A phenylalanine on a helix of the target, a STAS/SEC14 domain-containing protein from Asticcacaulis, offers its aromatic ring to a nanobody (VHH) amid a mix of nonpolar and charged side chains.

Target: MRSRLIFSIDEEQKRITVRYIGDISGNEIVTELTKHLESVGDVWLYDMTFDMRRFEGFVPFEELARLAKHWATIAQGRDVGRKVAIVSNDPLVLARANAYSIEFPTRSFRIFQDMADADLWLDGELTESAAKLVS

Starting nanobody: QVQLQESGGGLVQPGGSLRLSCAASGLIGSVNFMSWYRQAPGKERELVATTLLSGDATQYADSVKGRFTISRDNAKNTVSLQMNSLKPEDTAVYYCNLEELFGSGFGTYWGQGTQVTVSS

The predicted pose of the binder on its target:
């Protein structure tokens, strides 16, 4: 089985989940993600979870910047305050965290080690105590 | 302007060792990742090892784990790749890569490459 993205949408809750499987390249990630995001009406209203727990690669900064340019065209700044959860145990993902906020400045980003905490945060239920336990 | 200076390639017999080095100058960002990639003829460039210059986070390709070690000299912004137990399949051009993150963006830079040849 080759690497891939699994894209899931909950139109009622306005949530998208993207799961990374294997060592999918940064170029393929940006290409496939842009294609999926372009197919969703009012996509700038969605909160998103990027499940990277089974991801065996990383996204080079140039590819992240390319995704940001595509997203700016799609969203046109209409996504202020929309949440993005990144789920990973990879220390290199943690070290790259500021790049997400720099490239997508209108969205709120947080990194979690499990999906349950990400879901609580998207629901507005995750508090300061849970964030401190992660640090 | 960021500059990368690579060294250390060569010809070695199977089971032998080589040490590659890459020094970066002109860095302005506070978060920097240095990586080694390799490309064999007719194949795509692949990650070999990566490290955060200001921390202990590293990652290795499965094919080199236990044989290759990336190390840092943060005073000189230099990384080295110690390559032990070399195999013919490690034959490739090895490239140093730097990604730096600064407050308004990032930079990405590539070395010229150095040939590593493992043959009997």
């Amino acid at each position: 089985m080759r690497s891939r993205l699994i894209f899931s949408i909950d139109e009622e809750q306005k949530r998208i989940t993207v799961r990374y499987i294997g060592d999918i390249s940064g170029n393929e990630i940006v290409t496939e993600l842009t294609k999926h995001l372009e197919s969703v009406g009012d996509v700038w209203l969605y909160d998103m979870t990027f499940d990277m727990r089974r991801f065996e690669g990383f996204v080079p900064f140039e590819e992240l910047a390319r995704l940001a340019k595509h997203w700016a065209t799609i969203a046109q700044g209409r996504d202020v305050g929309r949440k993005v959860a990144i789920v990973s145990n990879d220390p290199l993902v943690l070290a790259r965290a500021n790049a997400y906020s720099i490239e997508f400045p209108t969205r709120s980003f947080r990194i979690f080690q499990d999906m349950a905490d990400a879901d609580l945060w998207l629901d507005g239920e995750l508090t300061e105590s849970a964030a401190k336990l992660v640090s | 302007q960021v500059q990368l200076q690579e060294s250390g390639g060569g010809l070695v017999q199977p089971g032998g060792s080589l040490r590659l080095s890459c020094a970066a100058s002109g860095l302005i960002g506070s978060v920097n990742f240095m990586s080694w990639y390799r490309q064999a003829p007719g194949k795509e460039r692949e990650l070999v090892a990566t490290t955060l210059l200001s921390g202990d986070a590293t990652q290795y390709a499965d094919s080199v784990k236990g044989r290759f070690t990336i190390s840092r000299d943060n005073a000189k912004n230099t990384v080295s790749l110690q390559m032990n137990s070399l195999k013919p399949e490690d034959t490739a051009v090895y490239y140093c890569n730097l990604e730096e993150l600064f407050g308004s963006g990032f930079g990405t830079y590539w070395g010229q490459g150095t040939q590593v040849t493992v043959s009997s």

That phenylalanine is target F61. Numbering runs sequentially along each chain and follows no antibody scheme. All structures and binding effects here are computed, not measured. Each candidate is compared with its parent, the best design so far.

## Candidate 1

How does the nanobody respond to F33D/E99L, in CDR1 and CDR3?

Prediction: It becomes a far poorer predicted binder. In the parent, binder F33 rests against target F61, L92, A95 and R96, while binder E99 hydrogen-bonds to the F61 backbone and forms a salt bridge with R96. The candidate cannot be placed reliably, and either edit could be responsible.

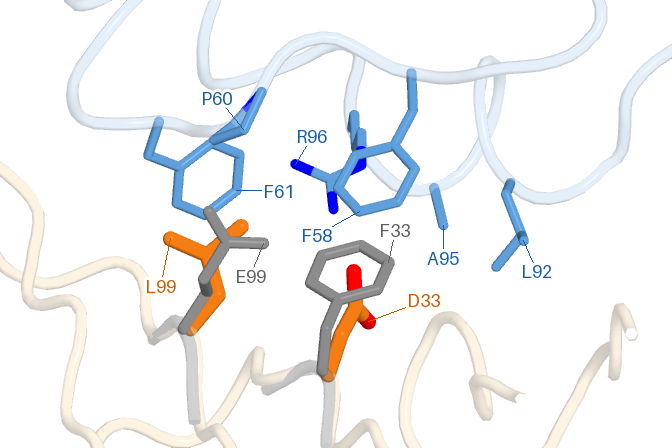
F33D/E99L overlaid on the parent's pose near target F61 and R96, with old side chains gray, new ones orange and target residues blue. Only one of the repeated predictions is pictured each time, with dashes for its possible hydrogen bonds; the text follows the consensus of the predictions, so the two can differ.

## Candidate 2

What does trimming CDR3 with F106A do?

Prediction: It is predicted to impair binding severely. Binder F106 lies against target F61, E62, A65 and E103, and with alanine no dependable pose emerges. This position probably needs more nonpolar bulk than a methyl group.

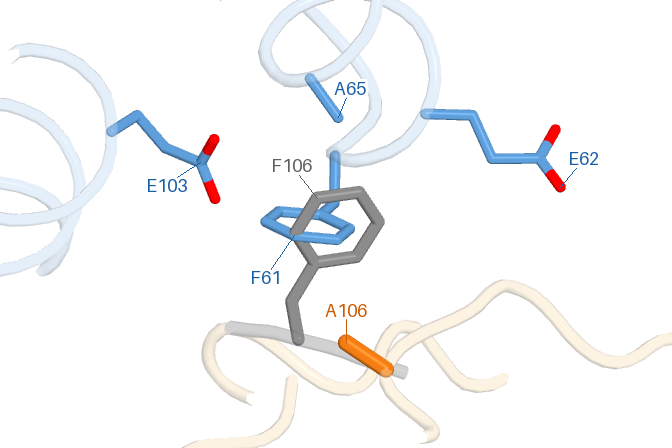
F106A with target F61, E62, A65 and E103.

## Candidate 3

How does A57D, in CDR2, fare?

Prediction: This is a much poorer predicted binder. Binder A57 meets target P91 and L92. The candidate's placement is uncertain, but these nonpolar residues would likely offer a carboxylate nothing to replace its water.

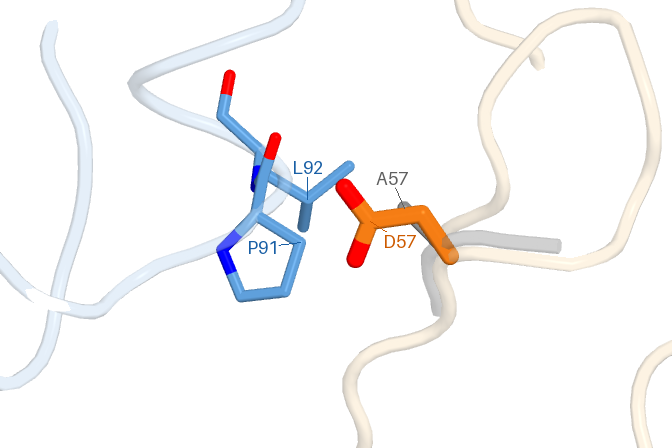
A57D overlaid on the parent's pose, beside target P91 and L92.

## Candidate 4

What follows from T108H, in CDR3?

Prediction: The edit is predicted to impair binding. Histidine keeps threonine's contact with target E62 and adds a hydrogen bond to it, so the contacts do not explain the decline.

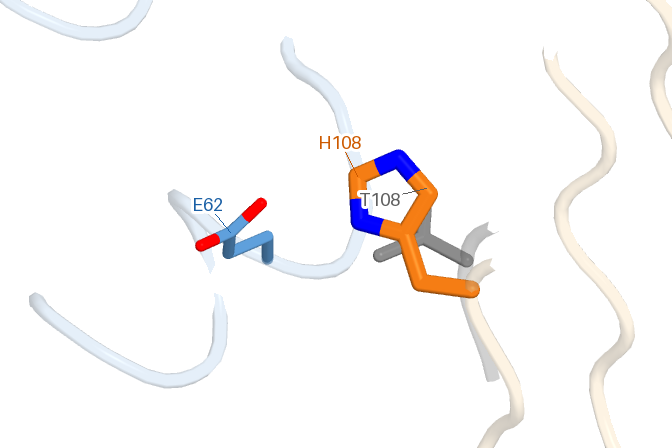
T108H with target E62.

## Candidate 5

What happens with F33I/E99Y?

Prediction: Together they are predicted to impair binding greatly, and no reliable pose is found. Isoleucine removes the ring lying against target F61 and L92, and tyrosine cannot form the salt bridge to target R96. Either loss may matter.

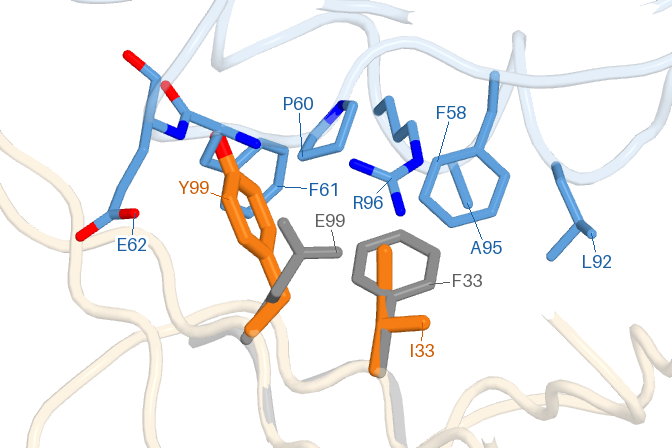
F33I/E99Y overlaid on the parent's pose, near target F61, L92 and R96.

## Candidate 6

How does the CDR3 pair E99T/S104F compare?

Prediction: It gives a far poorer predicted binder, whose position is unresolved. Threonine lacks the charge that paired with target R96, while phenylalanine adds bulk where serine only grazed target I102. Every candidate lacking binder E99 fares badly, suggesting that it matters, though each carries a second edit.

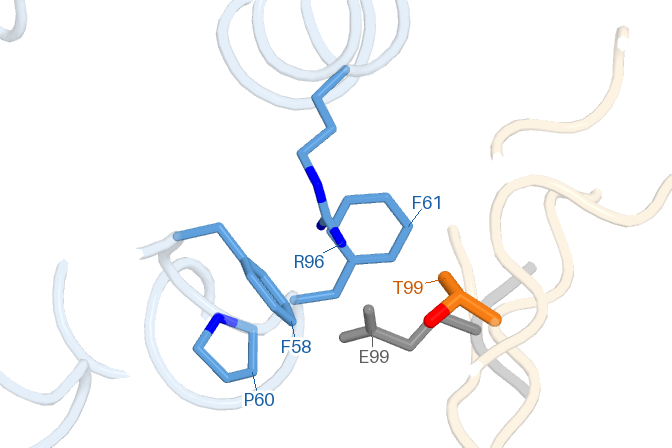
E99T overlaid on the parent's pose, near target P60, F61 and R96.

## Candidate 7

What is the effect of L101T/F102L, in CDR3?

Prediction: The pair is predicted to impair binding. Binder L101 nestles against target F61, N98, A99 and I102, whereas threonine only brushes F61 and A99. Binder position 102 also loses its faint contact with target I102. Reduced nonpolar bulk at 101 is a plausible cause, but is not isolated.

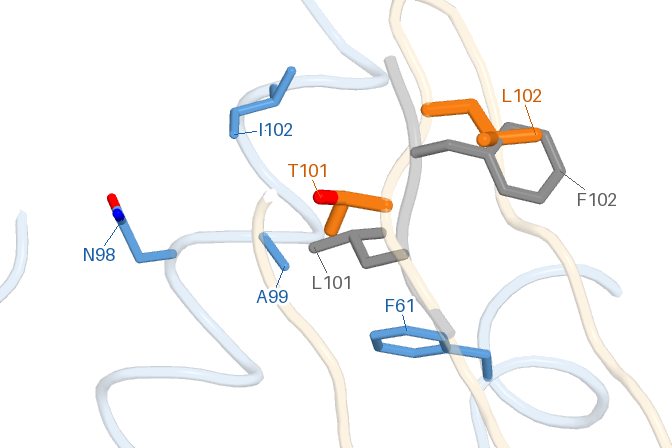
L101T/F102L with target F61, N98, A99 and I102.

## Candidate 8

Does G105D, in CDR3, change anything?

Prediction: It makes a poorer predicted binder. Both residues skim target I102, and binder L101 loses contact with target N98 and I102. The loop may need glycine's flexibility, or aspartate may be repelled by target E103.

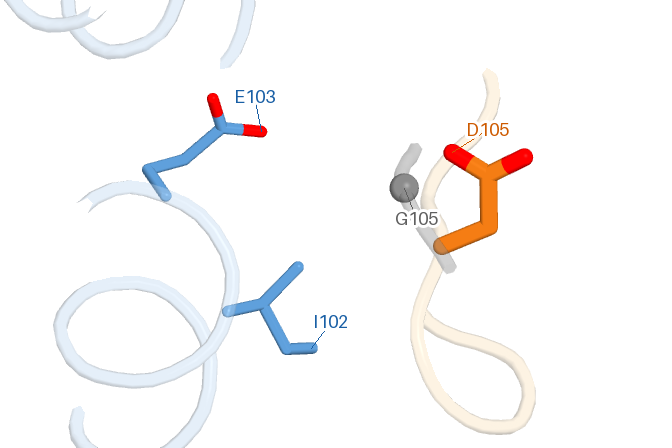
G105D with target I102 and E103.

## Candidate 9

What about the isomer swap L101I?

Prediction: Predicted binding is essentially unchanged, and the starting design remains the parent. Isoleucine keeps only target F61 among leucine's partners, suggesting that nonpolar contact with this ring matters more than the rest.

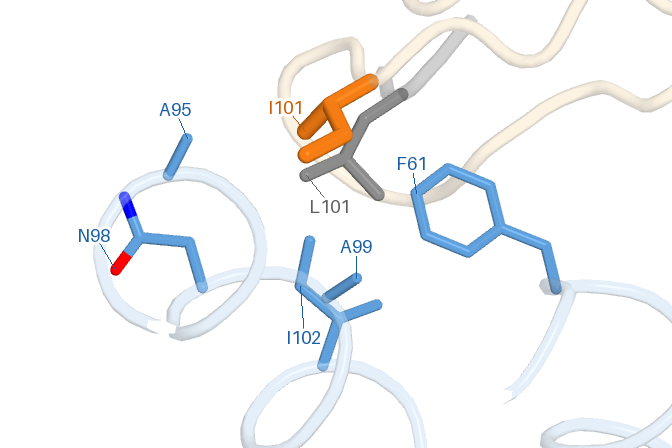
L101I with target F61, N98, A99 and I102.

## Candidate 10

What comes of removing a methyl group with A57G?

Prediction: The edit is predicted to improve binding, and this candidate becomes the parent. Contact with target P91 and L92 fades, but binder F33 gains target F58, binder Q59 shifts from target L92 to E56, and binder D62 gains a backbone hydrogen bond with target D23. Binder L101 releases target N98 and I102. Glycine may let the nanobody settle differently.

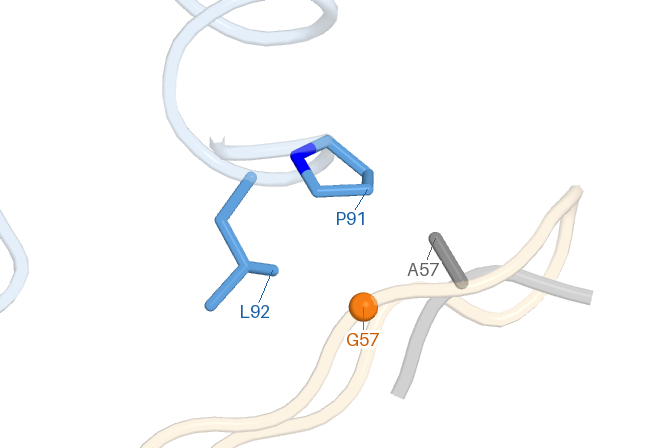
A57G with target P91 and L92.

## Candidate 11

How does neighboring D56Y fare?

Prediction: The result is a poorer predicted binder. Aspartate and tyrosine both merely graze target P91, leaving no evident explanation in the contacts.

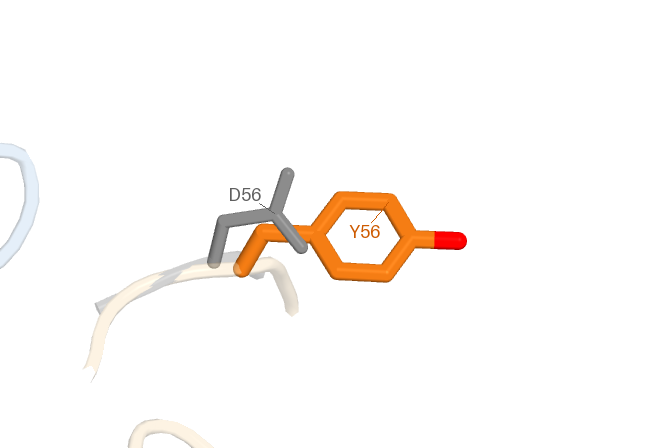
D56Y, with no target residue near enough to draw.

## Candidate 12

What does L101W/F106S do to binding?

Prediction: It is predicted to impair binding sharply. Tryptophan retains leucine's contacts with target F61 and A99, but serine gives up target E62 and A65 and scarcely reaches F61. Binder F33 also loses F61, and binder E99 loses a hydrogen bond to the target E62 backbone. The outcome echoes F106A, although tryptophan may contribute.

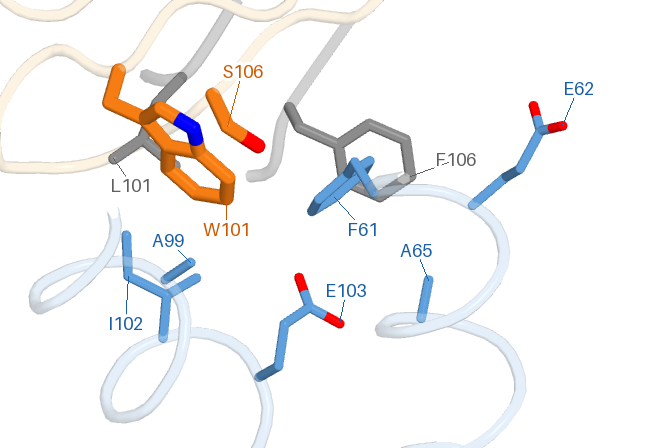
L101W/F106S with target F61, E62, A65 and A99.

## Candidate 13

What if G29S/G57A alters CDR1 and restores the CDR2 alanine?

Prediction: This candidate is a far poorer predicted binder. Alanine regains target P91 and L92, while binder F33 and D62 lose target F58 and D23, respectively. That fits the earlier preference for glycine, but G29S may add to the drop, although neither residue at 29 holds a target contact.

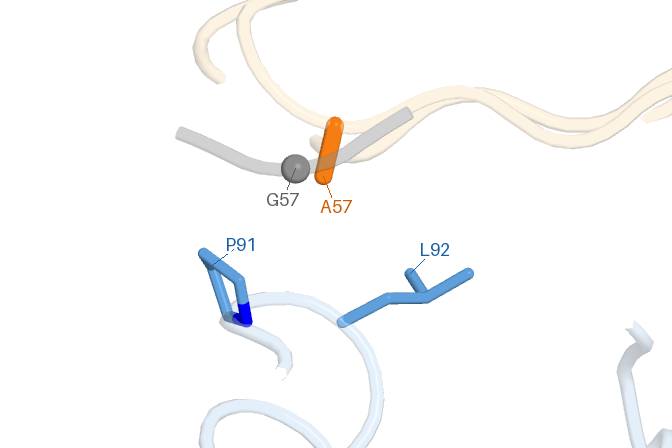
G57A with target P91 and L92.

## Candidate 14

How do two CDR3 leucines, F102L/F106L, perform?

Prediction: They make a better predicted binder, and both are carried forward. Binder L106 keeps target F61 and trades E62 and A65 for A99, I102 and E103, while binder L102 has no lasting contact. The contacts gained with A57G recede. Leucine at 106 may fit this partly nonpolar patch better, but neither edit is tested alone.

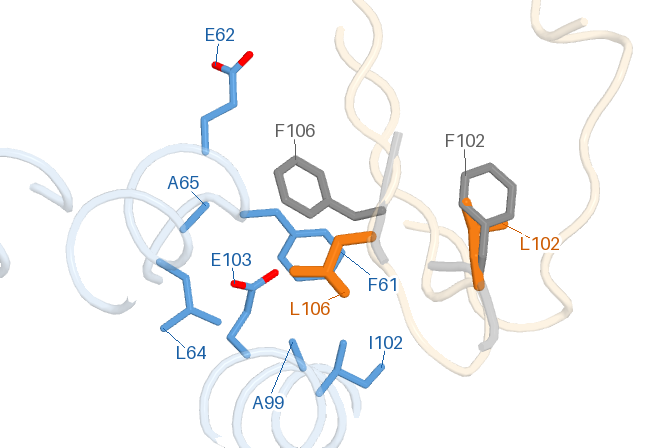
F102L/F106L with target F61, A99, I102 and E103.

## Candidate 15

What results from S54R/E100T, in CDR2 and CDR3?

Prediction: The pair is predicted to improve binding and is kept. Binder position 54 still lacks a stable contact, and 100 still just brushes target F61. Elsewhere, binder D56 and L101 gain target P91 and I102, respectively, and binder D62 no longer lies near the like-charged target E56. The benefit may be indirect, through loop shape or a more positive charge facing an acidic site.

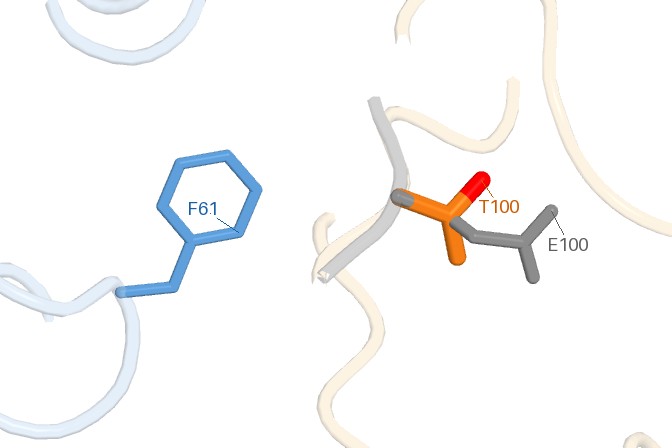
E100T with target F61.

## What the target wants

The best design carries S54R/A57G/E100T/F102L/F106L and is a far better predicted binder than the start, with a confidently modelled interface.

Final nanobody: QVQLQESGGGLVQPGGSLRLSCAASGLIGSVNFMSWYRQAPGKERELVATTLLRGDGTQYADSVKGRFTISRDNAKNTVSLQMNSLKPEDTAVYYCNLETLLGSGLGTYWGQGTQVTVSS

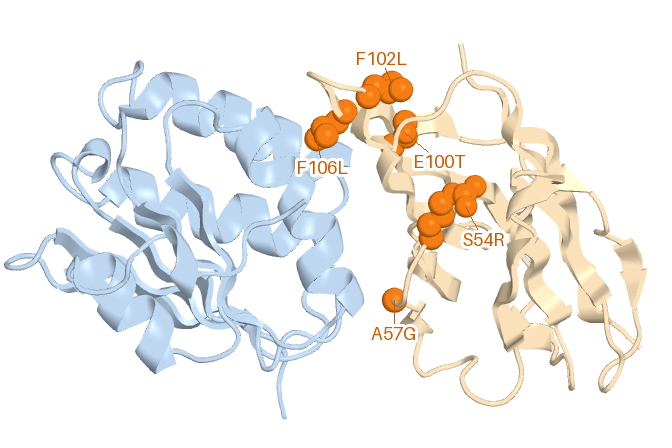
The final complex, with the target pale blue, the binder pale orange and side chains changed from the start as orange spheres.

The predictions favor surrounding target F61 with substantial nonpolar side chains: binder F33, leucine or isoleucine at 101, and leucine at 106 (tested alongside L102). They favor retaining binder E99, which links the target's F61 backbone and R96, although it and F33 are only tested in combination. Around this core, they prefer glycine at binder 57 and 105, and R54 together with T100.

In the binder, they disfavor small residues at 106, aspartate at 57 or 105, tyrosine at 56, and histidine at 108, despite its added hydrogen bond.